# Fitting a nanobody to GADD45 beta

A glutamate sits among the small and oily side chains of a helix in bovine GADD45 beta (growth arrest and DNA damage-inducible protein), facing a designed nanobody's CDR2 loop.

Target sequence: MTLEELVACDNAAQKMQTVSAAVEELLVAAQLQDRLTVGVYESAKLMNVDPDSVVLCLLAIDEEEEDDIALQIHFTLIQSFCCENDIDIVRVSGMQRLAQLLGEPAETQGTTEARDLHCLLVTNPHTDTWKSHGLVEVASYCEESRGNNQWVPYISLQER

Starting nanobody: QVQLVESGGGLVQAGGSLRLSCAASGFTSGAIAMGWYRQAPGKEREFVAAIIEIRGSTYYADSVKGRFTISRDNAKNTVYLQMNSLKPEDTAVYYCAVYGTSESSSGRYRWYWGQGTQVTVSS

Predicted structure:
Amino acid sequence: MTLEELVACDNAAQKMQTVSAAVEELLVAAQLQDRLTVGVYESAKLMNVDPDSVVLCLLAIDEEEEDDIALQIHFTLIQSFCCENDIDIVRVSGMQRLAQLLGEPAETQGTTEARDLHCLLVTNPHTDTWKSHGLVEVASYCEESRGNNQWVPYISLQER
Amino acid sequence: QVQLVESGGGLVQAGGSLRLSCAASGFTSGAIAMGWYRQAPGKEREFVAAIIEIRGSTYYADSVKGRFTISRDNAKNTVYLQMNSLKPEDTAVYYCAVYGTSESSSGRYRWYWGQGTQVTVSS
Repeated sequence: MTLEELVACDNAAQKMQTVSAAVEELLVAAQLQDRLTVGVYESAKLMNVDPDSVVLCLLAIDEEEEDDIALQIHFTLIQSFCCENDIDIVRVSGMQRLAQLLGEPAETQGTTEARDLHCLLVTNPHTDTWKSHGLVEVASYCEESRGNNQWVPYISLQER
Repeated sequence: QVQLVESGGGLVQAGGSLRLSCAASGFTSGAIAMGWYRQAPGKEREFVAAIIEIRGSTYYADSVKGRFTISRDNAKNTVYLQMNSLKPEDTAVYYCAVYGTSESSSGRYRWYWGQGTQVTVSS
């Protein structure tokens, strides 16, 4: 490995840490303000009903789940829809961290059930007043990735 | 045991100021988000402001942006809400909210709520 390759690896690792923290902050912020839709089924429903409200889609999967054909089919459909509607989309790994971050659902009924975390939608209702520091950063990452022909860039969440 | 102790509520005239505080204790990993919600009679609880500890970013509801400022004491799990230019529509019970964990083995974040402090803004 050359010195130039070592420097490039270090820069990529620093960028991943930066965008990873932005995603975590964004997800917590979205959940705090009821701007997060969770689940493959629930996300598909929202995209069909009100796609204009969706500002970011996250497809979450770890290596252990890559052989799940049904999940991959759903991911392909969601990815195609996001591309057609100019919705920024990222792939995320680190399902344990994701579950930690989003662990408690809304307590409207006083019960807690495991949610499907494989697809998450961040929404901005038509009031158009919400700001997220993390959303701006993730959107920039998506734009840079498209310039490098990576239409669904990858983000790795790490345990803290 | 997790405890949230709120203070600073009261009666104030429109245009006045109040400062709410919330001291949080009993978290094993500390809080990942700390903030305030409010509930007026007959209405749903609504988001007011929060700090997200991951990057220290602050968030505000549109109705309070520019008038309220959230801050924290980094050495203590204490969050403050400075409320300026108060309006009668700000009248509500204000609840401290903390998203965190009290047990090191749980791994999942949970919501913790204070008992609420009444803020009343007279015209």

That glutamate is target E25, with both chains numbered sequentially rather than by an antibody scheme. Nothing here is measured: structures and binding effects are computational predictions. Each mutant is built on the current lead, initially the starting nanobody, and compared with it.

## Mutant 1: R55H

Q: Is R55H expected to bind less well than the current lead?

A: Yes, much weaker binding is predicted. In CDR2, R55 lies against target A21, A22 and E25 and forms a salt bridge with E137. The mutant cannot be placed reliably, but histidine, shorter and mostly neutral, probably cannot keep that bridge.

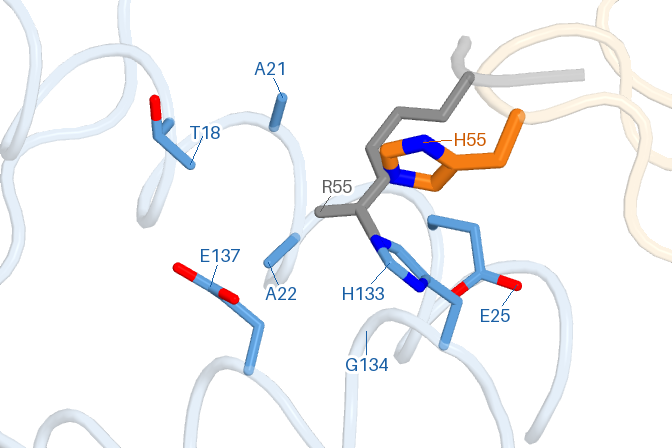
R55H, with the old side chain gray, the new one orange, and target residues including A21, E25 and E137 blue. Only one of the repeated predictions is pictured each time, with dashes for its possible hydrogen bonds; the discussion ignores those that don't recur across predictions.

## Mutant 2: I52R

Q: How would I52R change engagement with the target?

A: It sharply weakens predicted engagement. I52 in CDR2 rests on target E25, V28, A29 and L32, a largely nonpolar helix face. No dependable pose emerges, though burying a long, charged side chain there is likely costly.

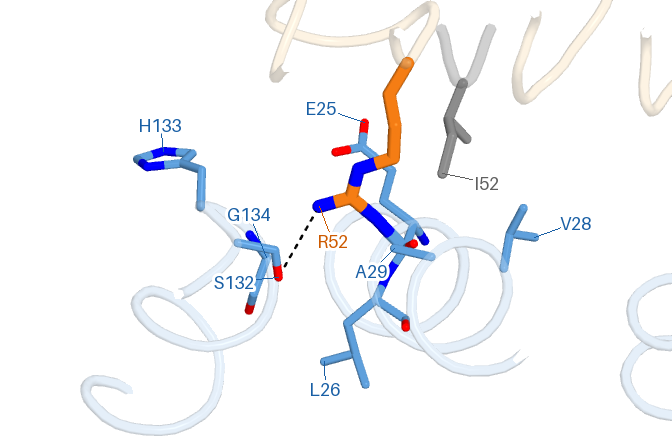
I52R beside target E25, V28 and A29.

## Mutant 3: I54Y and G107L

Q: Judge I54Y with G107L: does computed binding drop?

A: Yes, it is predicted to drop. I54 in CDR2 touches target A21, E24 and E25, while the backbone of G107 in CDR3 hydrogen-bonds to target Q100. Both substitutions add bulk, but the pose is uncertain and neither can be singled out.

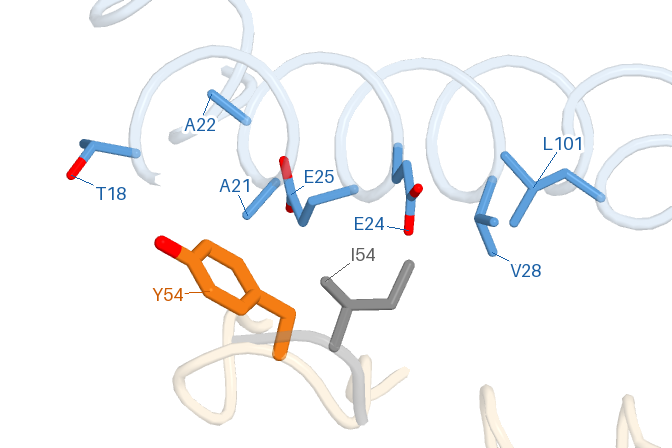
I54Y beside target A21, E24 and E25.

## Mutant 4: R55K

Q: Is R55K predicted to bind less well than the lead?

A: No, comparable binding is expected, and the lead keeps R55. Lysine gives up target A21 and A22 but retains the E25 contact and the E137 salt bridge. Set beside histidine, this suggests that a positive charge with enough reach is what counts.

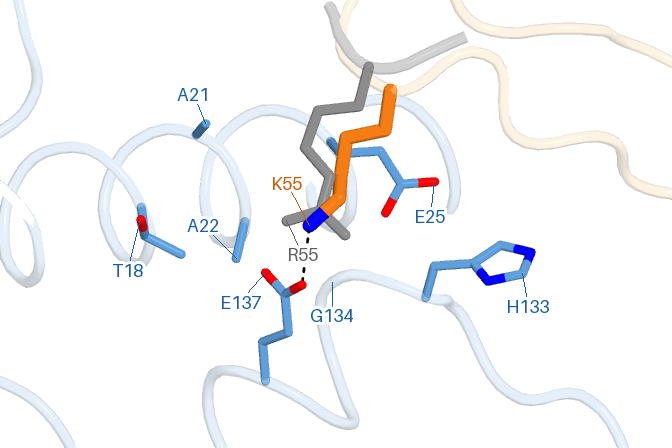
R55K near target A21, A22, E25 and E137.

## Mutant 5: I52L

Q: What does I52L do to engagement?

A: It greatly weakens modelled engagement. Leucine matches isoleucine in size and oiliness, yet yields no trustworthy pose. The fit against target V28, A29 and L32 may depend on where the side chain branches.

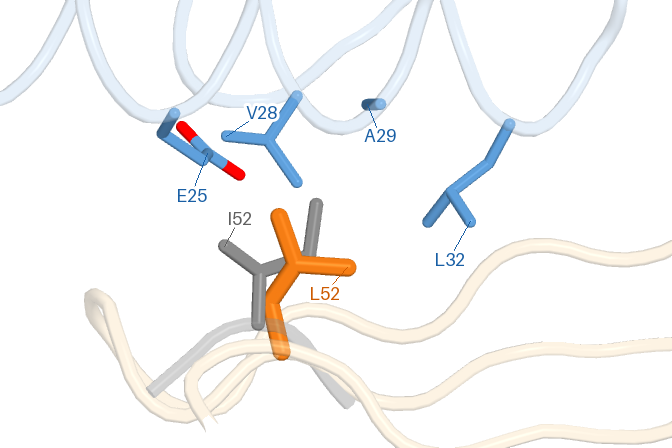
I52L beside target E25, V28, A29 and L32.

## Mutant 6: Y109R

Q: Judge Y109R: does modelled binding fall?

A: Yes, it is predicted to fall. Y109 in CDR3 shares a backbone hydrogen bond with target Q100 and lies against Q100 and L101. Arginine's placement is uncertain, but a flexible, charged chain may cover that surface less well than tyrosine's ring.

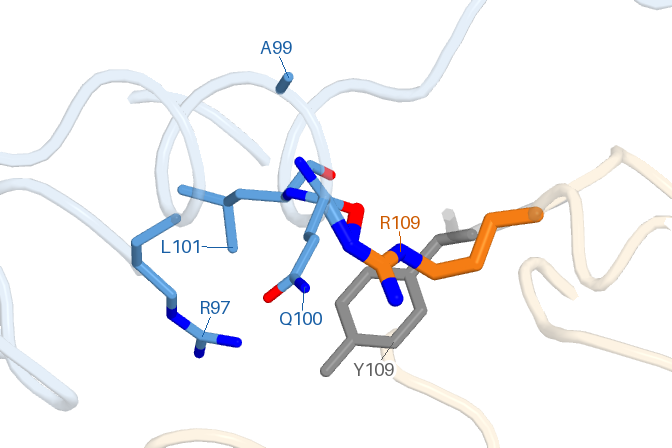
Y109R near target R97, Q100 and L101.

## Mutant 7: R108L

Q: Would R108L be expected to bind the target less well?

A: No, similar binding is predicted, and R108 stays. This CDR3 arginine leans on target G103, whereas leucine only grazes A99, Q100 and G103. The charge here seems to contribute little.

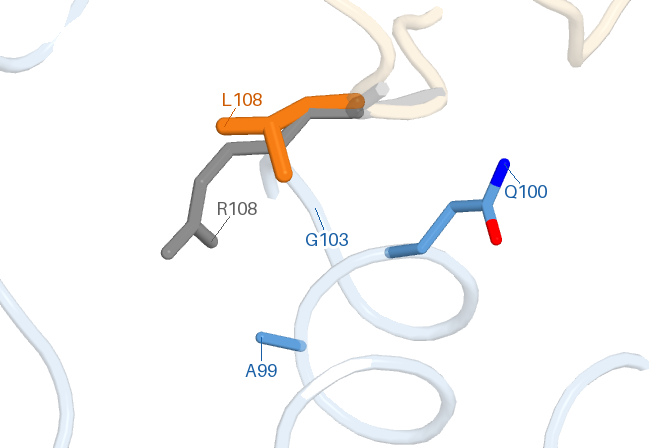
R108L near target A99, Q100 and G103.

## Mutant 8: Y109W

Q: How would Y109W alter engagement?

A: It weakens computed engagement. Tryptophan still touches target Q100 but loses the backbone hydrogen bond and the L101 contact. Binder G107 also loses its bond to Q100, although binder D62 gains one to the backbone of target T129. The larger ring plausibly unseats this stretch of CDR3.

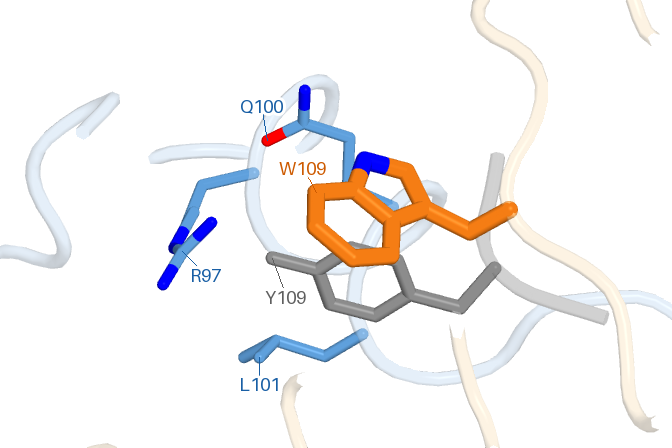
Y109W beside target R97, Q100 and L101.

## Mutant 9: S57E and Y109K

Q: Consider S57E with Y109K: does computed binding drop?

A: Yes, a steep drop is predicted. S57 in CDR2 normally touches target H133, and binder Y109 covers target Q100 and L101. With no reliable pose, losing the ring and adding an acid near target E25 are both possible causes.

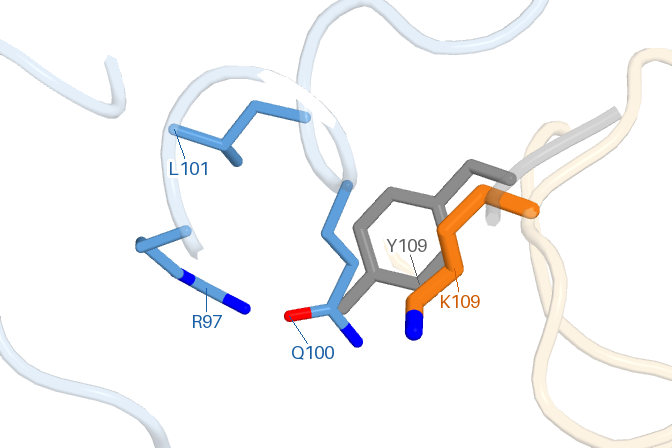
Y109K laid onto the lead's pose, near target R97, Q100 and L101.

## Mutant 10: G30S and W111D

Q: Is G30S with W111D expected to bind less well than the lead?

A: Yes, weaker binding is predicted. Position 30 in CDR1 makes no lasting contact either way. In CDR3, W111 covers target L32, which aspartate hardly reaches. Binder I52 also loses L32, R55 its bridge to target E137, and Y59 its bond to target S132. Uncovering the leucine is a plausible cause, though G30S cannot be excluded.

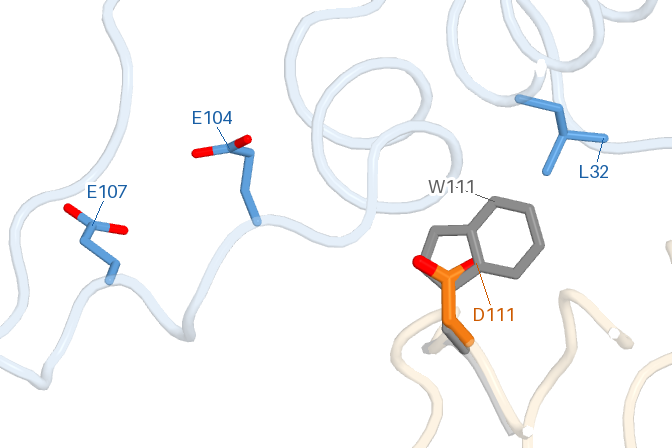
W111D near target L32, E104 and E107.

## Mutant 11: Y59K and Y109H

Q: How would Y59K with Y109H change engagement?

A: Together they weaken predicted engagement. Y59 in CDR2 hydrogen-bonds to target E25, S132 and the H133 backbone. Lysine trades that network for an E25 salt bridge, still touching A29. Binder H109 holds target Q100 but loses L101, and binder G107 loses its bond to Q100. The new bridge apparently cannot repay the combined losses.

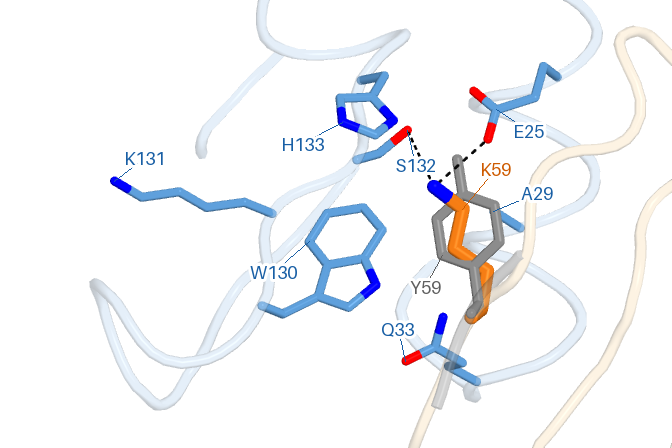
Y59K among target E25, A29, S132 and H133.

## Mutant 12: Y59W and R110S

Q: Judge Y59W with R110S: does modelled binding drop?

A: No, it is predicted to climb, and this becomes the current lead. W59 sheds tyrosine's hydrogen bonds and settles against target A29 and W130. In CDR3, S110 lets go of target E104, while binder I54 loses contact with target E25. Broader nonpolar packing may explain the gain, but neither substitution is tested alone.

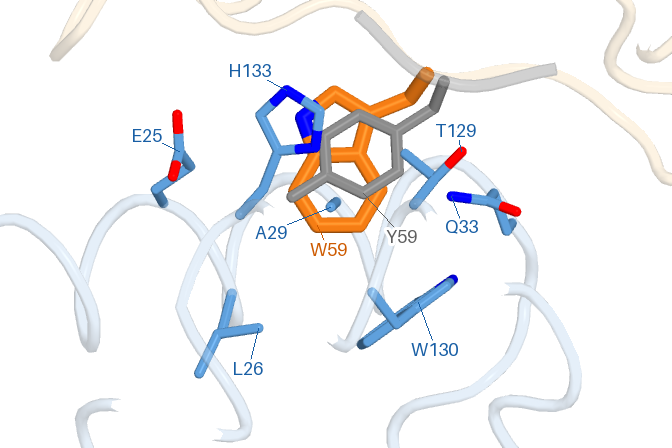
Y59W among target E25, A29, W130 and H133.

## Mutant 13: I52F and G107L

Q: Would I52F with G107L be expected to bind less well than the current lead?

A: Yes, far weaker binding is predicted, with no convincing pose. Phenylalanine may crowd the target helix at V28 and A29, and leucine may restrict the binder backbone that bonds to target Q100. Either could be responsible.

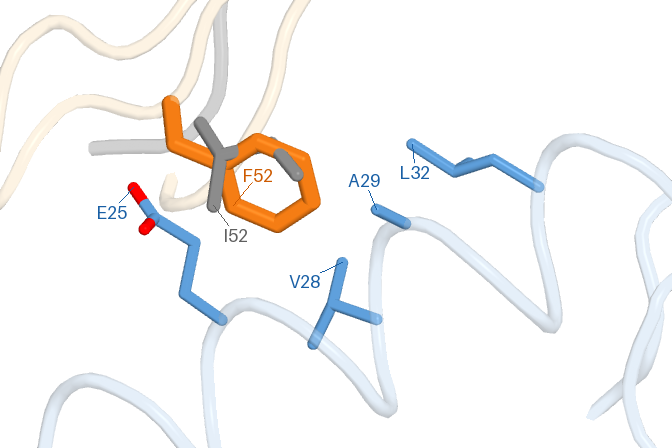
I52F laid onto the lead's pose, beside target E25, V28, A29 and L32.

## Mutant 14: W111F

Q: What does W111F do to engagement?

A: It strengthens predicted engagement and joins the current lead. Both rings rest on target L32, so the contacts do not explain the gain. Perhaps the smaller ring fits more easily while keeping the leucine covered.

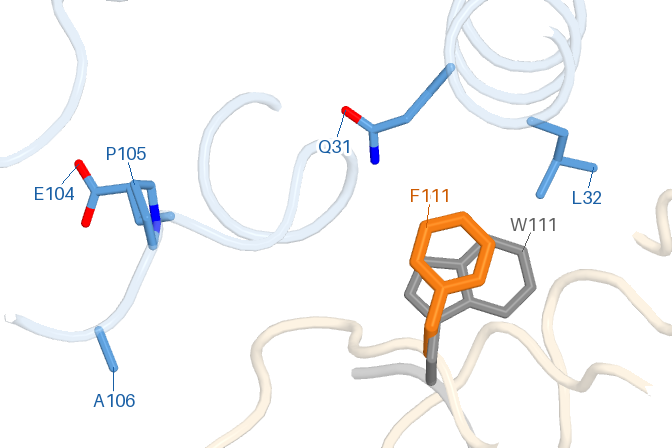
W111F near target Q31, L32 and E104.

## Mutant 15: T58A

Q: Consider T58A: is binding predicted to fall?

A: No, computed binding holds steady, and T58 stays. This CDR2 residue bonds to target H133 through its backbone, which alanine preserves. Binder R108 gains a hydrogen bond to the backbone of target G103, without evident benefit.

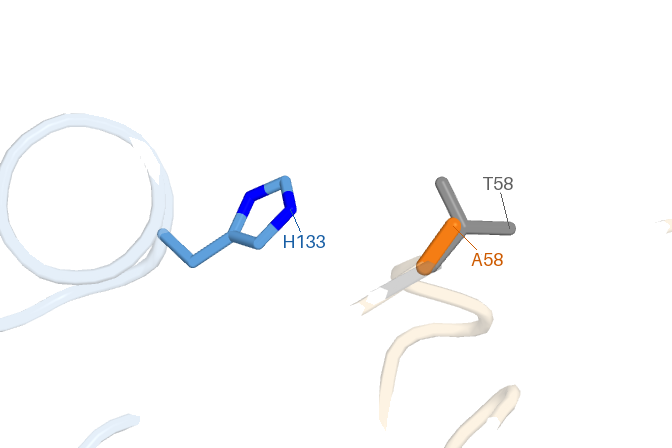
T58A beside target H133.

## Mutant 16: S57G

Q: Is S57G expected to bind less well?

A: No, comparable binding is predicted, so the lead is unchanged. In this lead, S57 hydrogen-bonds to target E25. Glycine does so through its backbone, and binder W59 adds a bond to E25, which may offset the missing hydroxyl.

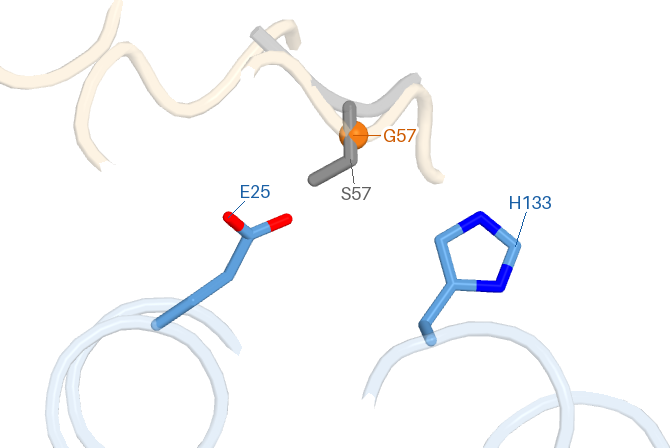
S57G near target E25 and H133.

## Mutant 17: S57T and Y99E

Q: How would S57T with Y99E affect engagement?

A: They greatly weaken modelled engagement. T57 keeps the bond to target E25 and nestles against it. Y99 in CDR3 touches target L32 and L101 and bonds to the L101 and G103 backbones, while glutamate only skims the area. Losing the tyrosine looks the likelier cause, though it is not isolated.

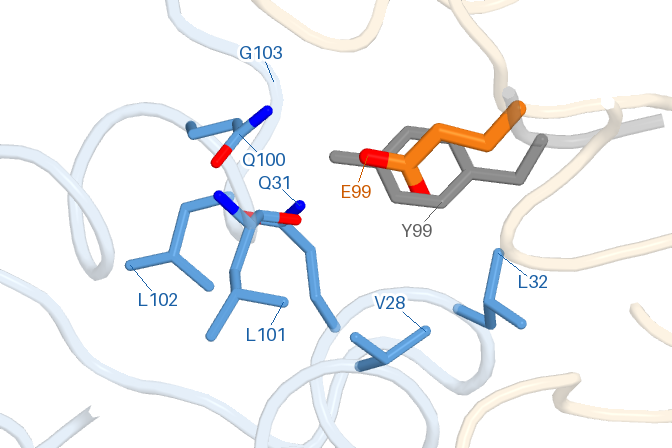
Y99E among target V28, L32, L101 and G103.

## Mutant 18: T58S

Q: Judge T58S: does computed binding drop?

A: No, it is predicted to stay level, and the lead keeps T58. As with alanine, the backbone bond to target H133 survives, suggesting that threonine's side chain matters little.

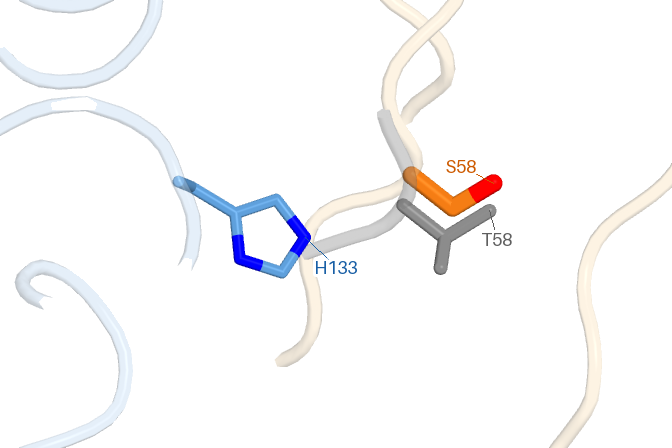
T58S beside target H133.

## What the predictions favor

The best design is mutant 14, carrying Y59W, R110S and W111F. It is predicted to bind far better than the start, with a confidently modelled interface.

Final sequence: QVQLVESGGGLVQAGGSLRLSCAASGFTSGAIAMGWYRQAPGKEREFVAAIIEIRGSTWYADSVKGRFTISRDNAKNTVYLQMNSLKPEDTAVYYCAVYGTSESSSGRYSFYWGQGTQVTVSS

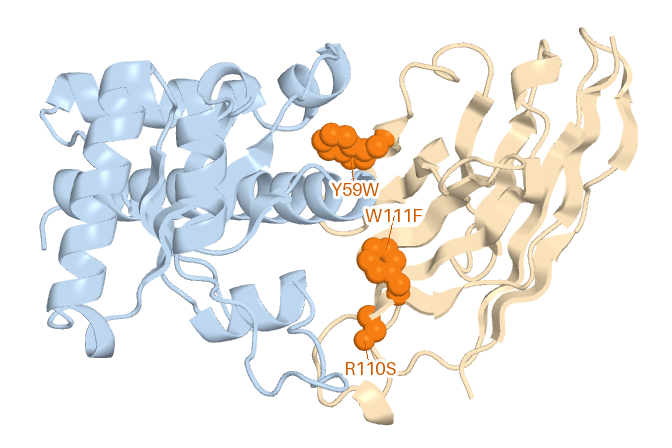
The final complex, with the target pale blue, the binder pale orange and the changed side chains as orange spheres.

In CDR2, the predictions favor isoleucine at 52 against target V28, A29 and L32, and a long, positive side chain at 55 reaching target E137. Tryptophan at binder 59, against target A29 and W130, is favored at least alongside R110S. Small residues suffice at binder 57 and 58, which bond to target E25 and H133 respectively.

In CDR3, they favor aromatic rings of the appropriate size: tyrosines at 99 and 109 to cover target L101 and bond to the nearby backbone, and phenylalanine at 111 over target L32. Binder 108 tolerates leucine. The changes to avoid are reshaping I52, shortening R55 to histidine, enlarging Y109 and, judging mostly from paired substitutions, replacing interface rings with charged side chains.